# Substitutions in a minibinder against a SnoaL-like domain-containing protein

Target, a SnoaL-like domain-containing protein: MAFDPVEEIKRFHGAINALDFDMIEDYFADDATYVSNGVGSLSGRAEIMVAFRKYFDDYPDQTAINTLVEKVSPHAGRAVWSVRATHSKTGKPLVREGEETITFNEDGRVTHVEVTDYREF

Starting minibinder, 89 residues: MELPETPEELERYLAENPYPNSRRELFLLRLIRRTSARIQRIKRAGGGGSEEQRRALREAKEFLRVLQDLWIEAADKREAEEAEEEERQ

The predicted pose of the binder on its target:
């Protein structure tokens, strides 16, 4: 069956929304790169995963909703989304809108995620 | 001195080596990277097909969880100290 980056992005984001860290970890290639305002500029699965755990410790109720998920190439896709959360330690609300491009290797693992925040309230 | 591979060994190691917070954070990240690599090697070697492999995978994942929790604690402490410093300036 041919690789479908749109379906894989939806599944990947579903794992994130569920805080299924085992499934999230299995998505990343060893040398994956991840760039976002939320978790910073990260290199390697291990660094990405501990940064994700810290972020979701701060925002355990974060809910992300995709408003668009589209194919960019056979192994890459783009998602436009919105996020709502509350900081677990300060109580400060967070609302983010943005997009991300997700690139997969031939094994179907994530090799690069690039996040662009449009707005943060 | 051998690097710890279990939560018990880690606890002993850190008690014997009272690193300042920034050094502790870096040391924990080193162990996180090593343990993450070990988990991936176990998965590639058969995905935990034998009972021994499944146990090794569970124990490595448990250790990784402990390491990550400690790293997060150290990172939170660093951020709090930086915030206090900025407030004073």
């Amino acid at each position: 069956m041919a690789f479908d980056p749109v379906e894989e992005i939806k599944r990947f984001h579903g794992a994130i929304n569920a805080l299924d860290f085992d499934m999230i970890e299995d998505y990343f290639a060893d040398d994956a790169t991840y760039v976002s305002n939320g978790v910073g500029s990260l290199s390697g699965r291990a660094e990405i995963m501990v940064a994700f755990r810290k972020y979701f410790d701060d925002y355990p109720d974060q809910t992300a909703i995709n408003t668009l998920v589209e194919k960019v190439s056979p192994h890459a896709g783009r998602a436009v989304w919105s996020v709502r959360a509350t900081h677990s330690k300060t109580g400060k609300p967070l609302v983010r809108e943005g997009e991300e491009t997700i690139t997969f290797n031939e094994d179907g693992r994530v090799t690069h995620v690039e996040v662009t925040d449009y707005r943060e309230f | 001195m051998e690097l710890p591979e279990t939560p018990e060994e880690l606890e002993r190691y850190l008690a014997e080596n009272p690193y300042p917070n920034s050094r502790r954070e870096l040391f924990l990240l080193r162990l996180i990277r090593r343990t993450s690599a070990r988990i991936q090697r176990i998965k590639r070697a058969g995905g935990g097909g034998s009972e021994e492999q499944r146990r090794a995978l569970r124990e490595a994942k448990e250790f990784l969880r402990v390491l990550q929790d400690l790293w997060i604690e150290a990172a939170d402490k660093r951020e709090a100290e930086e915030a206090e410093e900025e407030e004073r300036q």

The binder's second and third helices lay against a mostly helical site. There, the target's nonpolar Ala46 and Val50 sat among basic Arg45, Arg53 and Lys54 and acidic Glu47, Asp57 and Asp58, with Asp30 and Lys89 on neighboring loops. All structures and binding effects here were computed, not measured. Each round modified the best design so far, called the parent.

## Round 1: p.Ile32Tyr/p.Gln68Val

For the p.Ile32Tyr/p.Gln68Val variant, predicted binding deteriorated sharply. Binder Ile32 had rested on target Ala46 and Val50, while binder Gln68 touched Val50 and hydrogen-bonded to target Arg53. The variant could not be placed reliably. Tyrosine may have crowded the nonpolar patch, and valine could not supply the hydrogen bond.

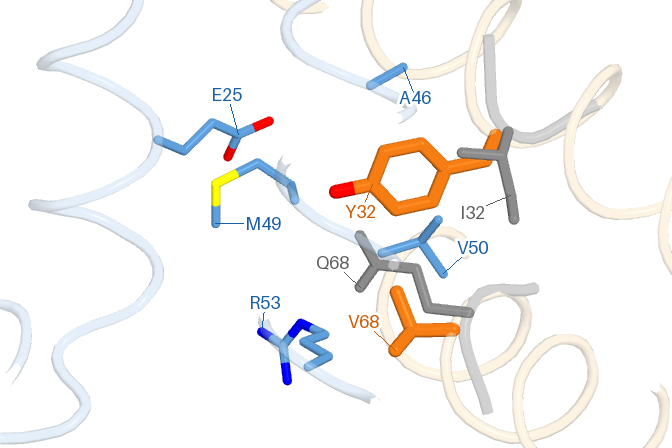
Substitutions p.Ile32Tyr/p.Gln68Val overlaid on the parent's pose near target Ala46, Val50 and Arg53, with old side chains gray, new ones orange and target residues blue. Each close-up shows one of several predicted models, with close polar atoms joined by dashes; some don't hold up in repeat predictions, and the text doesn't count them.

## Round 2: p.Arg65Ser/p.Ile72His

With p.Arg65Ser/p.Ile72His, the binder was expected to bind far less avidly. Both original residues had lain against target Arg53, and binder Ile72 also against target Lys54. No dependable pose emerged, perhaps because short serine and polar histidine covered those long side chains poorly.

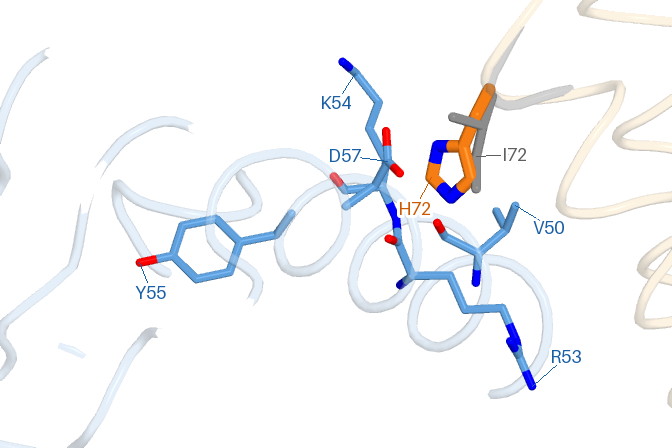
Substitution p.Ile72His overlaid on the parent's pose near target Arg53, Lys54 and Asp57.

## Round 3: p.Gln40Asp/p.Asp76Asn

Think of p.Gln40Asp/p.Asp76Asn as a large predicted upgrade, which became the parent. In helix 2, binder Gln40 had merely touched target Arg45; aspartate formed a salt bridge with it, despite lying near target Asp30. In helix 3, binder Asp76 had paired with target Lys54 and Lys89 but sat close to acidic Asp57 and Asp58. Neutral asparagine hydrogen-bonded to Lys54 and Asp57 instead.

Better charge matching at either position plausibly outweighed the lost salt bridges, which included one from binder Arg44 to target Asp30.

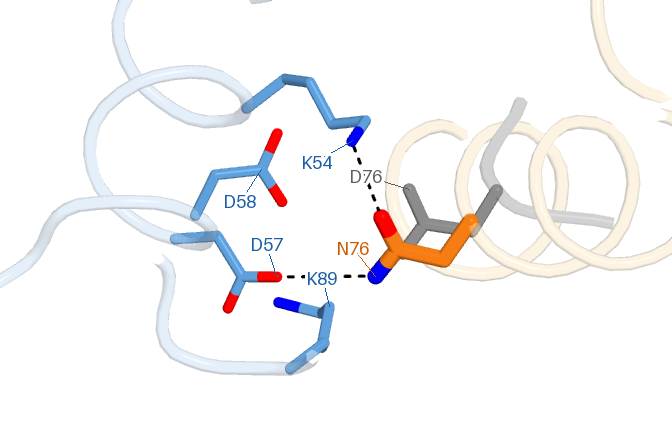
Substitution p.Asp76Asn beside target Lys54, Asp57, Asp58 and Lys89.

## Round 4: p.Arg24Lys/p.Gln68Glu

For p.Arg24Lys/p.Gln68Glu, modelled binding improved, and both substitutions were carried forward. Binder Glu68 kept glutamine's contact with target Val50 and turned its hydrogen bond to target Arg53 into a salt bridge, although binder Ile72 and Asn76 lost touch with target Asp57. Position 24 made no lasting contact with either side chain, so glutamate was the likelier contributor.

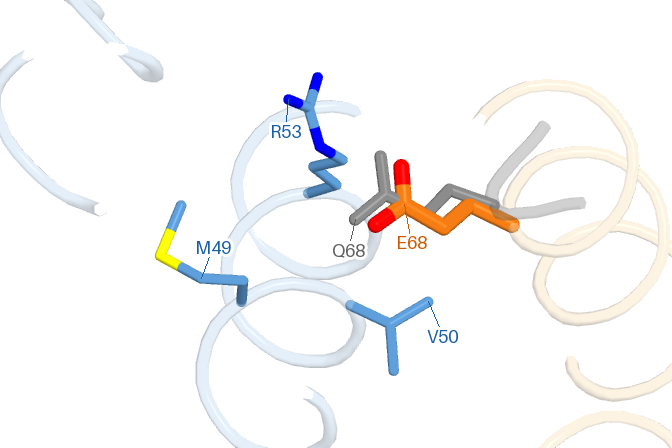
Substitution p.Gln68Glu beside target Met49, Val50 and Arg53.

## Round 5: p.Leu29Lys/p.Glu68Pro

With p.Leu29Lys/p.Glu68Pro, the binder may well have bound far less avidly, by the predictions. Binder Leu29 had leaned on target Glu47, and binder Glu68 had paired with target Arg53. The new arrangement was uncertain. Proline removed that charge pair and probably disturbed helix 3, obscuring any effect of the lysine.

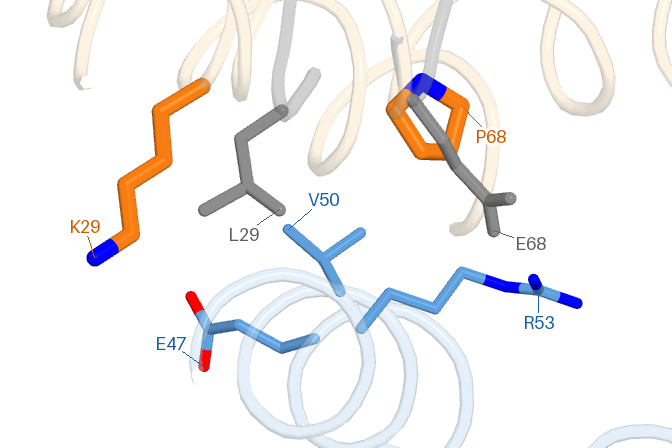
Substitutions p.Leu29Lys/p.Glu68Pro beside target Glu47, Val50 and Arg53.

## Round 6: p.Arg38His/p.Lys43Arg/p.Trp71Tyr

The p.Arg38His/p.Lys43Arg/p.Trp71Tyr set amounted to a neutral change in predicted binding and was not kept. Binder position 38 stayed out of contact, while binder Arg43 approached the similarly charged target Arg45. Tyrosine at 71 retained tryptophan's contact with target Val50 but not with Lys54. Binder Ile72 and Asn76 regained target Asp57, so gains and losses may have cancelled.

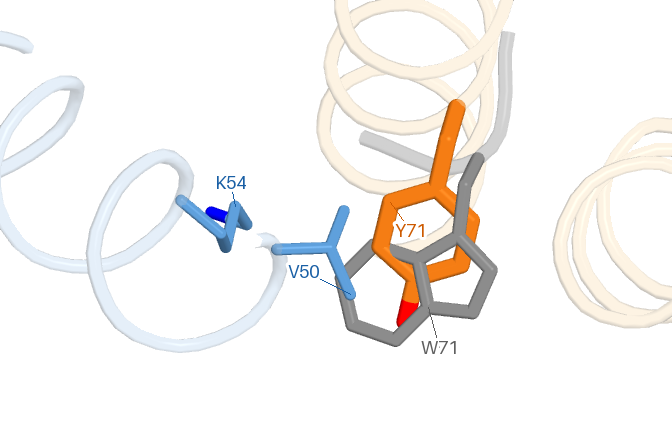
Substitution p.Trp71Tyr beside target Val50 and Lys54.

## Round 7: p.Leu29Ile/p.Asp40Asn/p.Glu79Lys

For p.Leu29Ile/p.Asp40Asn/p.Glu79Lys, computed binding fell steeply, with no trustworthy pose. Binder Asp40 and Glu79 had formed salt bridges with target Arg45 and Lys54, respectively. Neutralizing one charge and reversing the other seemed a likelier cause than reshaping the binder's leucine beside target Glu47.

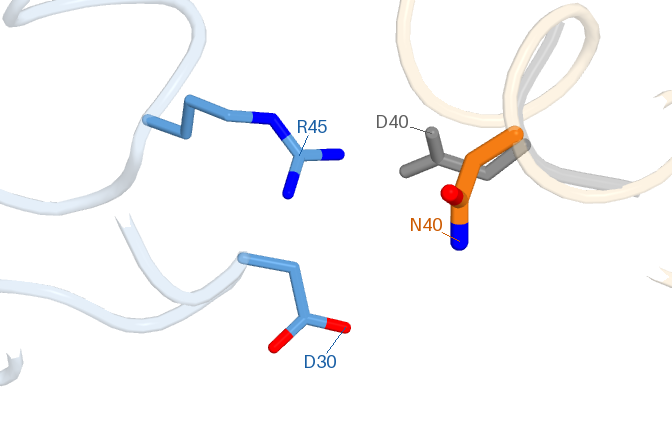
Substitution p.Asp40Asn overlaid on the parent's pose near target Asp30 and Arg45.

## Round 8: p.Leu29Phe/p.Ser36Gly/p.Trp71Tyr

With p.Leu29Phe/p.Ser36Gly/p.Trp71Tyr, the binder was predicted to bind more avidly, and this design became the parent. Binder Phe29 reached target Val50 as well as Glu47, which leucine had already touched. Binder Ser36 had grazed target Arg45 and Ala46; glycine grazed only Ala46. Binder Tyr71 again kept Val50 and gave up Lys54.

Binder Arg33 also settled against target Glu47, and binder Asp40 against target Asp30. A larger ring and a smaller neighbor may have seated helix 2 more closely, but no substitution was isolated.

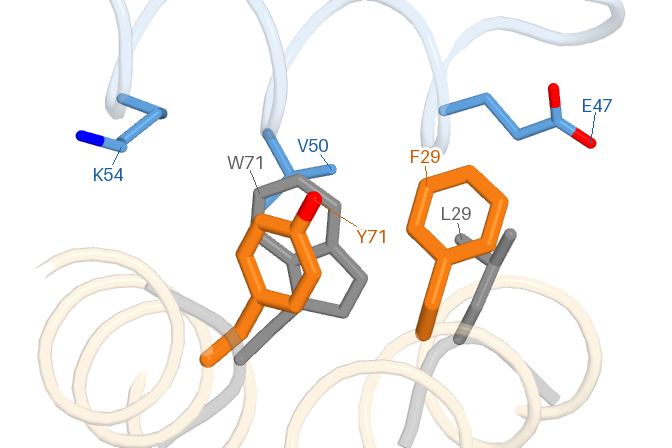
Substitutions p.Leu29Phe/p.Trp71Tyr beside target Glu47, Val50 and Lys54.

## Round 9: p.Phe29Leu/p.Ile72Val

Think of p.Phe29Leu/p.Ile72Val as neutral for predicted binding; the parent stayed. Binder Leu29 only brushed target Glu47 and Val50, while binder Val72 preserved isoleucine's contacts with target Arg53, Lys54 and Asp57. A smaller nonpolar residue thus seemed acceptable at 72, and phenylalanine could not safely be credited with the previous gain.

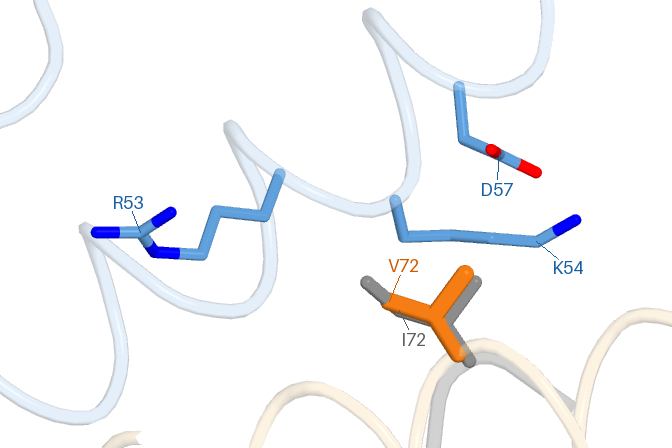
Substitution p.Ile72Val beside target Arg53, Lys54 and Asp57.

## Round 10: p.Ile72Thr/p.Glu79His

For p.Ile72Thr/p.Glu79His, modelled binding worsened greatly, and the binder found no convincing position. Threonine resembles the tolerated valine in shape but brings a hydroxyl to where binder Ile72 had covered target Arg53 and Lys54. Histidine removed the charge that paired binder Glu79 with Lys54. Either could have been responsible.

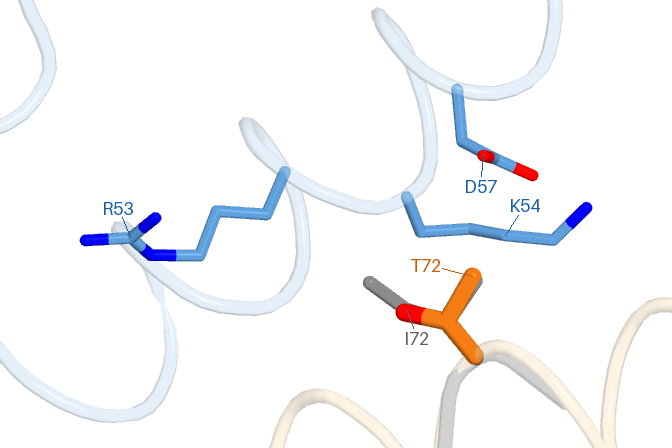
Substitution p.Ile72Thr overlaid on the parent's pose near target Arg53, Lys54 and Asp57.

## Round 11: p.Glu68Gln/p.Tyr71Leu

With p.Glu68Gln/p.Tyr71Leu, the binder was expected to bind less avidly. Binder Gln68 traded the salt bridge to target Arg53 for a hydrogen bond and left target Val50. Binder Leu71 still touched Val50, but binder Ile32 no longer did. New salt bridges from binder Lys43 and Lys61 to target Asp26 apparently did not compensate. The result agreed with round 4 in favoring glutamate, though losing the aromatic ring may also have mattered.

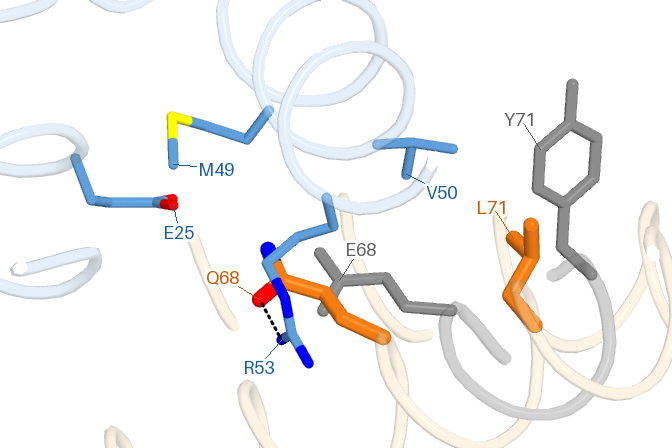
Substitutions p.Glu68Gln/p.Tyr71Leu beside target Glu25, Val50 and Arg53.

## Round 12: p.Arg65Leu/p.Glu68Trp

The p.Arg65Leu/p.Glu68Trp pair amounted to a severe predicted downgrade. In the parent, binder Arg65 formed a salt bridge with target Glu25 and lay along target Arg53, the partner of binder Glu68. Neither replacement could pair with a charge, and tryptophan added bulk, which may explain why the pose was unresolved.

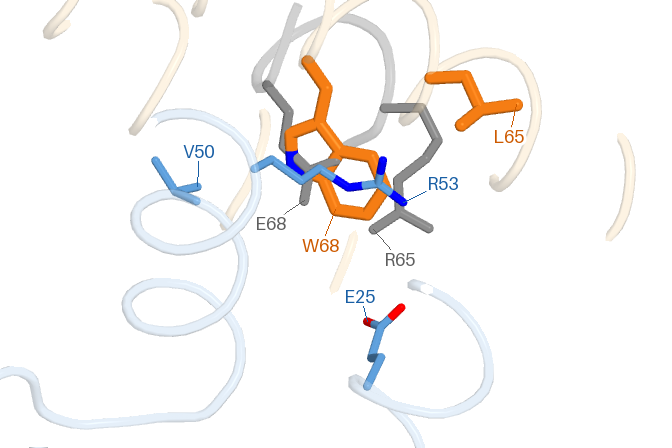
Substitutions p.Arg65Leu/p.Glu68Trp beside target Glu25, Val50 and Arg53.

## Round 13: p.Arg65Val/p.Asn76His

For p.Arg65Val/p.Asn76His, computed binding deteriorated badly, leaving no reliable placement. Valine could not replace the binder's salt bridge to target Glu25. Binder Asn76 had hydrogen-bonded to target Lys54 and Asp57 and touched Lys89, a setting that a larger histidine ring may have fitted poorly.

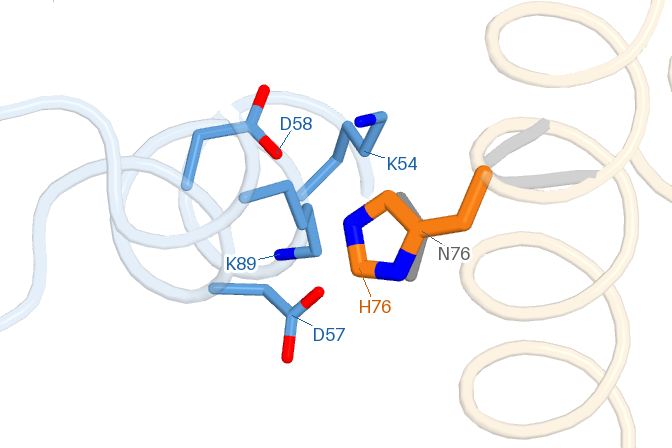
Substitution p.Asn76His overlaid on the parent's pose near target Lys54, Asp57 and Lys89.

## Round 14: p.Phe29Lys/p.Ile72Glu

With p.Phe29Lys/p.Ile72Glu, the binder may well have bound much less avidly, the modelling suggested. The new charges looked complementary, since binder Phe29 had touched target Glu47 and binder Ile72 had touched target Arg53 and Lys54. Yet no credible pose formed, suggesting that nonpolar coverage mattered more at one or both positions.

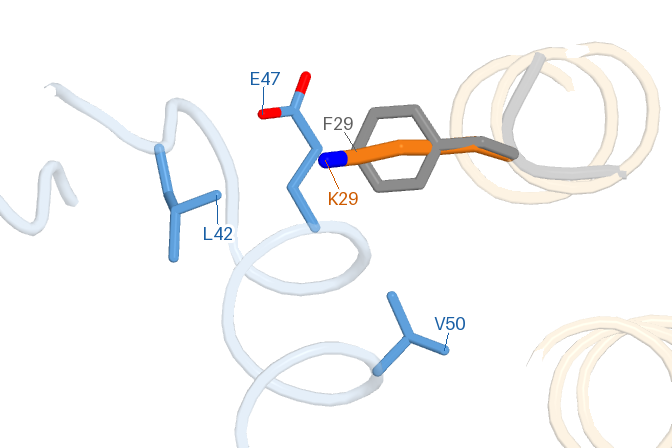
Substitution p.Phe29Lys overlaid on the parent's pose near target Leu42, Glu47 and Val50.

## Round 15: p.Arg33Gln/p.Glu79Tyr

Think of p.Arg33Gln/p.Glu79Tyr as a major downgrade in predicted binding. Binder Arg33 had paired with target Glu47, and binder Glu79 with target Lys54. Uncharged replacements plausibly removed an anchor from each helix, and the binder's position became uncertain.

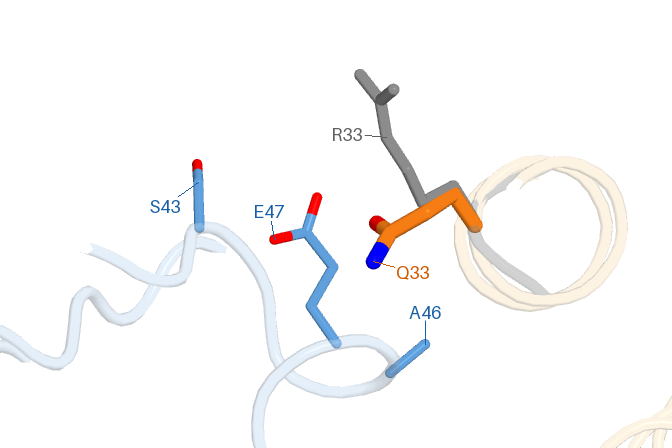
Substitution p.Arg33Gln overlaid on the parent's pose near target Ser43, Ala46 and Glu47.

## Round 16: p.Phe29Asn/p.Arg65Glu

For p.Phe29Asn/p.Arg65Glu, expected binding dropped sharply, without a dependable pose. Small, polar asparagine replaced the binder's ring against target Glu47 and Val50. Glutamate at 65 might have suited target Arg53, but it also put a like charge where arginine had paired with target Glu25.

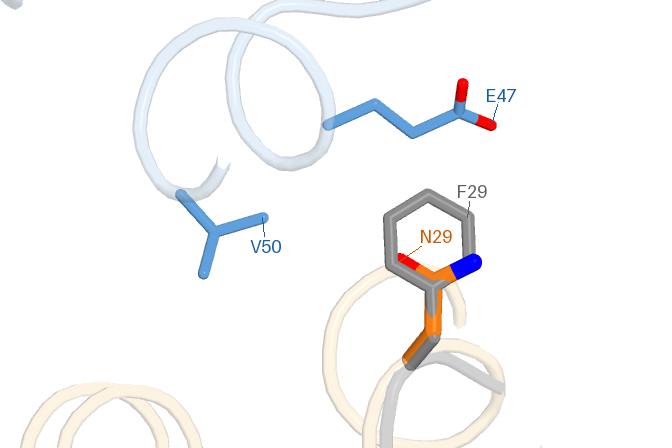
Substitution p.Phe29Asn overlaid on the parent's pose near target Glu47 and Val50.

## Round 17: p.Asp40Trp/p.Ile72Lys

With p.Asp40Trp/p.Ile72Lys, the binder was predicted to bind far less avidly and could not be positioned with confidence. Tryptophan replaced the binder's compact partner for target Arg45, while lysine put a positive charge where isoleucine had met target Arg53 and Lys54. Crowding, repulsion or both were plausible.

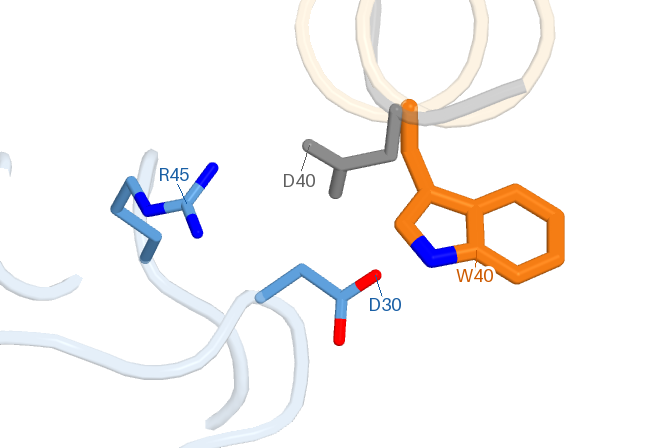
Substitution p.Asp40Trp overlaid on the parent's pose near target Asp30 and Arg45.

## Round 18: p.Phe29Met/p.Ala75Pro

The p.Phe29Met/p.Ala75Pro pair amounted to a large computed downgrade. The binder shifted: its Met29 touched target Ala46 and Glu47 but missed Val50, as did its Ile32. Binder Pro75 lost alanine's contact with target Lys54 and may have distorted helix 3. New salt bridges, from binder Lys43 to target Asp26 and binder Arg65 to target Asp22, did not offset the losses.

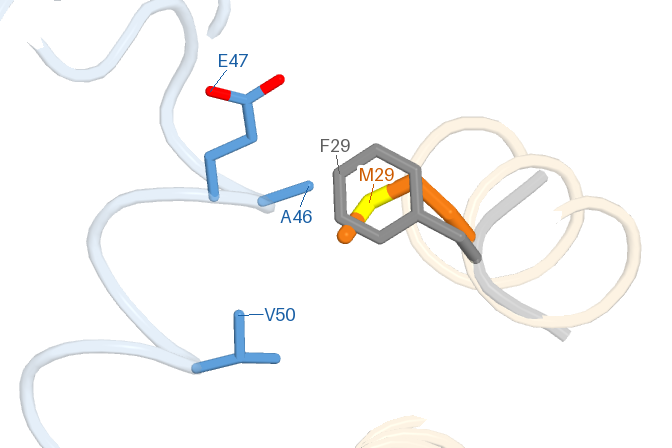
Substitution p.Phe29Met beside target Ala46, Glu47 and Val50, with the parent overlaid on the new pose.

## Round 19: p.Phe29His/p.Ile72Ser

For p.Phe29His/p.Ile72Ser, predicted binding deteriorated greatly, and no convincing pose remained. Histidine offered a smaller, more polar ring toward target Glu47 and Val50, and serine had little surface to lay against target Arg53 and Lys54. Lost nonpolar contact was again a reasonable explanation.

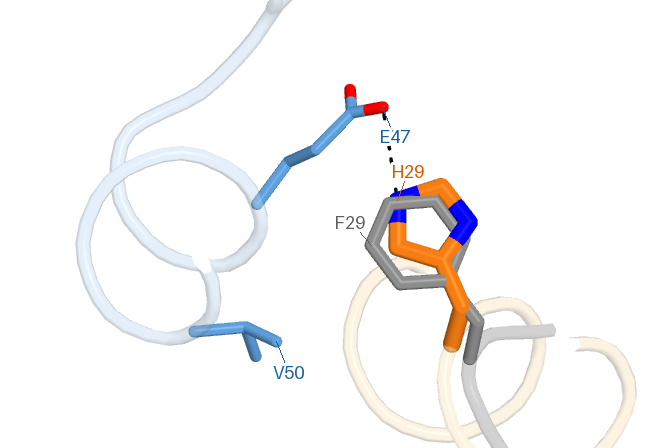
Substitution p.Phe29His beside target Glu47 and Val50.

## The resulting design

The best design came from round 8 and carried p.Arg24Lys/p.Leu29Phe/p.Ser36Gly/p.Gln40Asp/p.Gln68Glu/p.Asp76Asn together with p.Trp71Tyr. Its predicted binding was far better than the starting binder's, and its interface was modelled with confidence.

Final sequence: MELPETPEELERYLAENPYPNSRKELFLFRLIRRTGARIDRIKRAGGGGSEEQRRALREAKEFLRVLEDLYIEAANKREAEEAEEEERQ

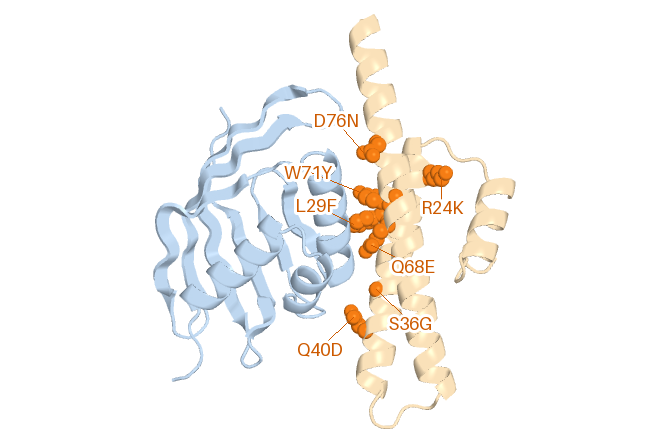
The whole final complex, with the target pale blue, the binder pale orange and side chains that differ from the start as orange spheres.

## What the target wants from a binder

The predictions favored nonpolar coverage of target Ala46 and Val50 and of the charged side chains beside them. On the binder, that meant Ile32, phenylalanine or leucine at 29, tyrosine or tryptophan at 71, and isoleucine or valine at 72, with Ala75 against target Lys54.

Around that center, they favored matched charges. Binder Asp40, Glu68 and Glu79 paired with target Arg45, Arg53 and Lys54, while binder Arg33, Arg44 and Arg65 paired with target Glu47, Asp30 and Glu25. At binder position 76, where target acids and lysines met, they favored a small neutral amide.

They disfavored polar or charged residues at binder positions 29 and 72, proline within helix 3, bulky rings at 32, 40 and 68, and removal of the charges at 33, 40, 65, 68 and 79. Because substitutions always came in groups, these preferences were inferred from combinations and remained less certain for any single position.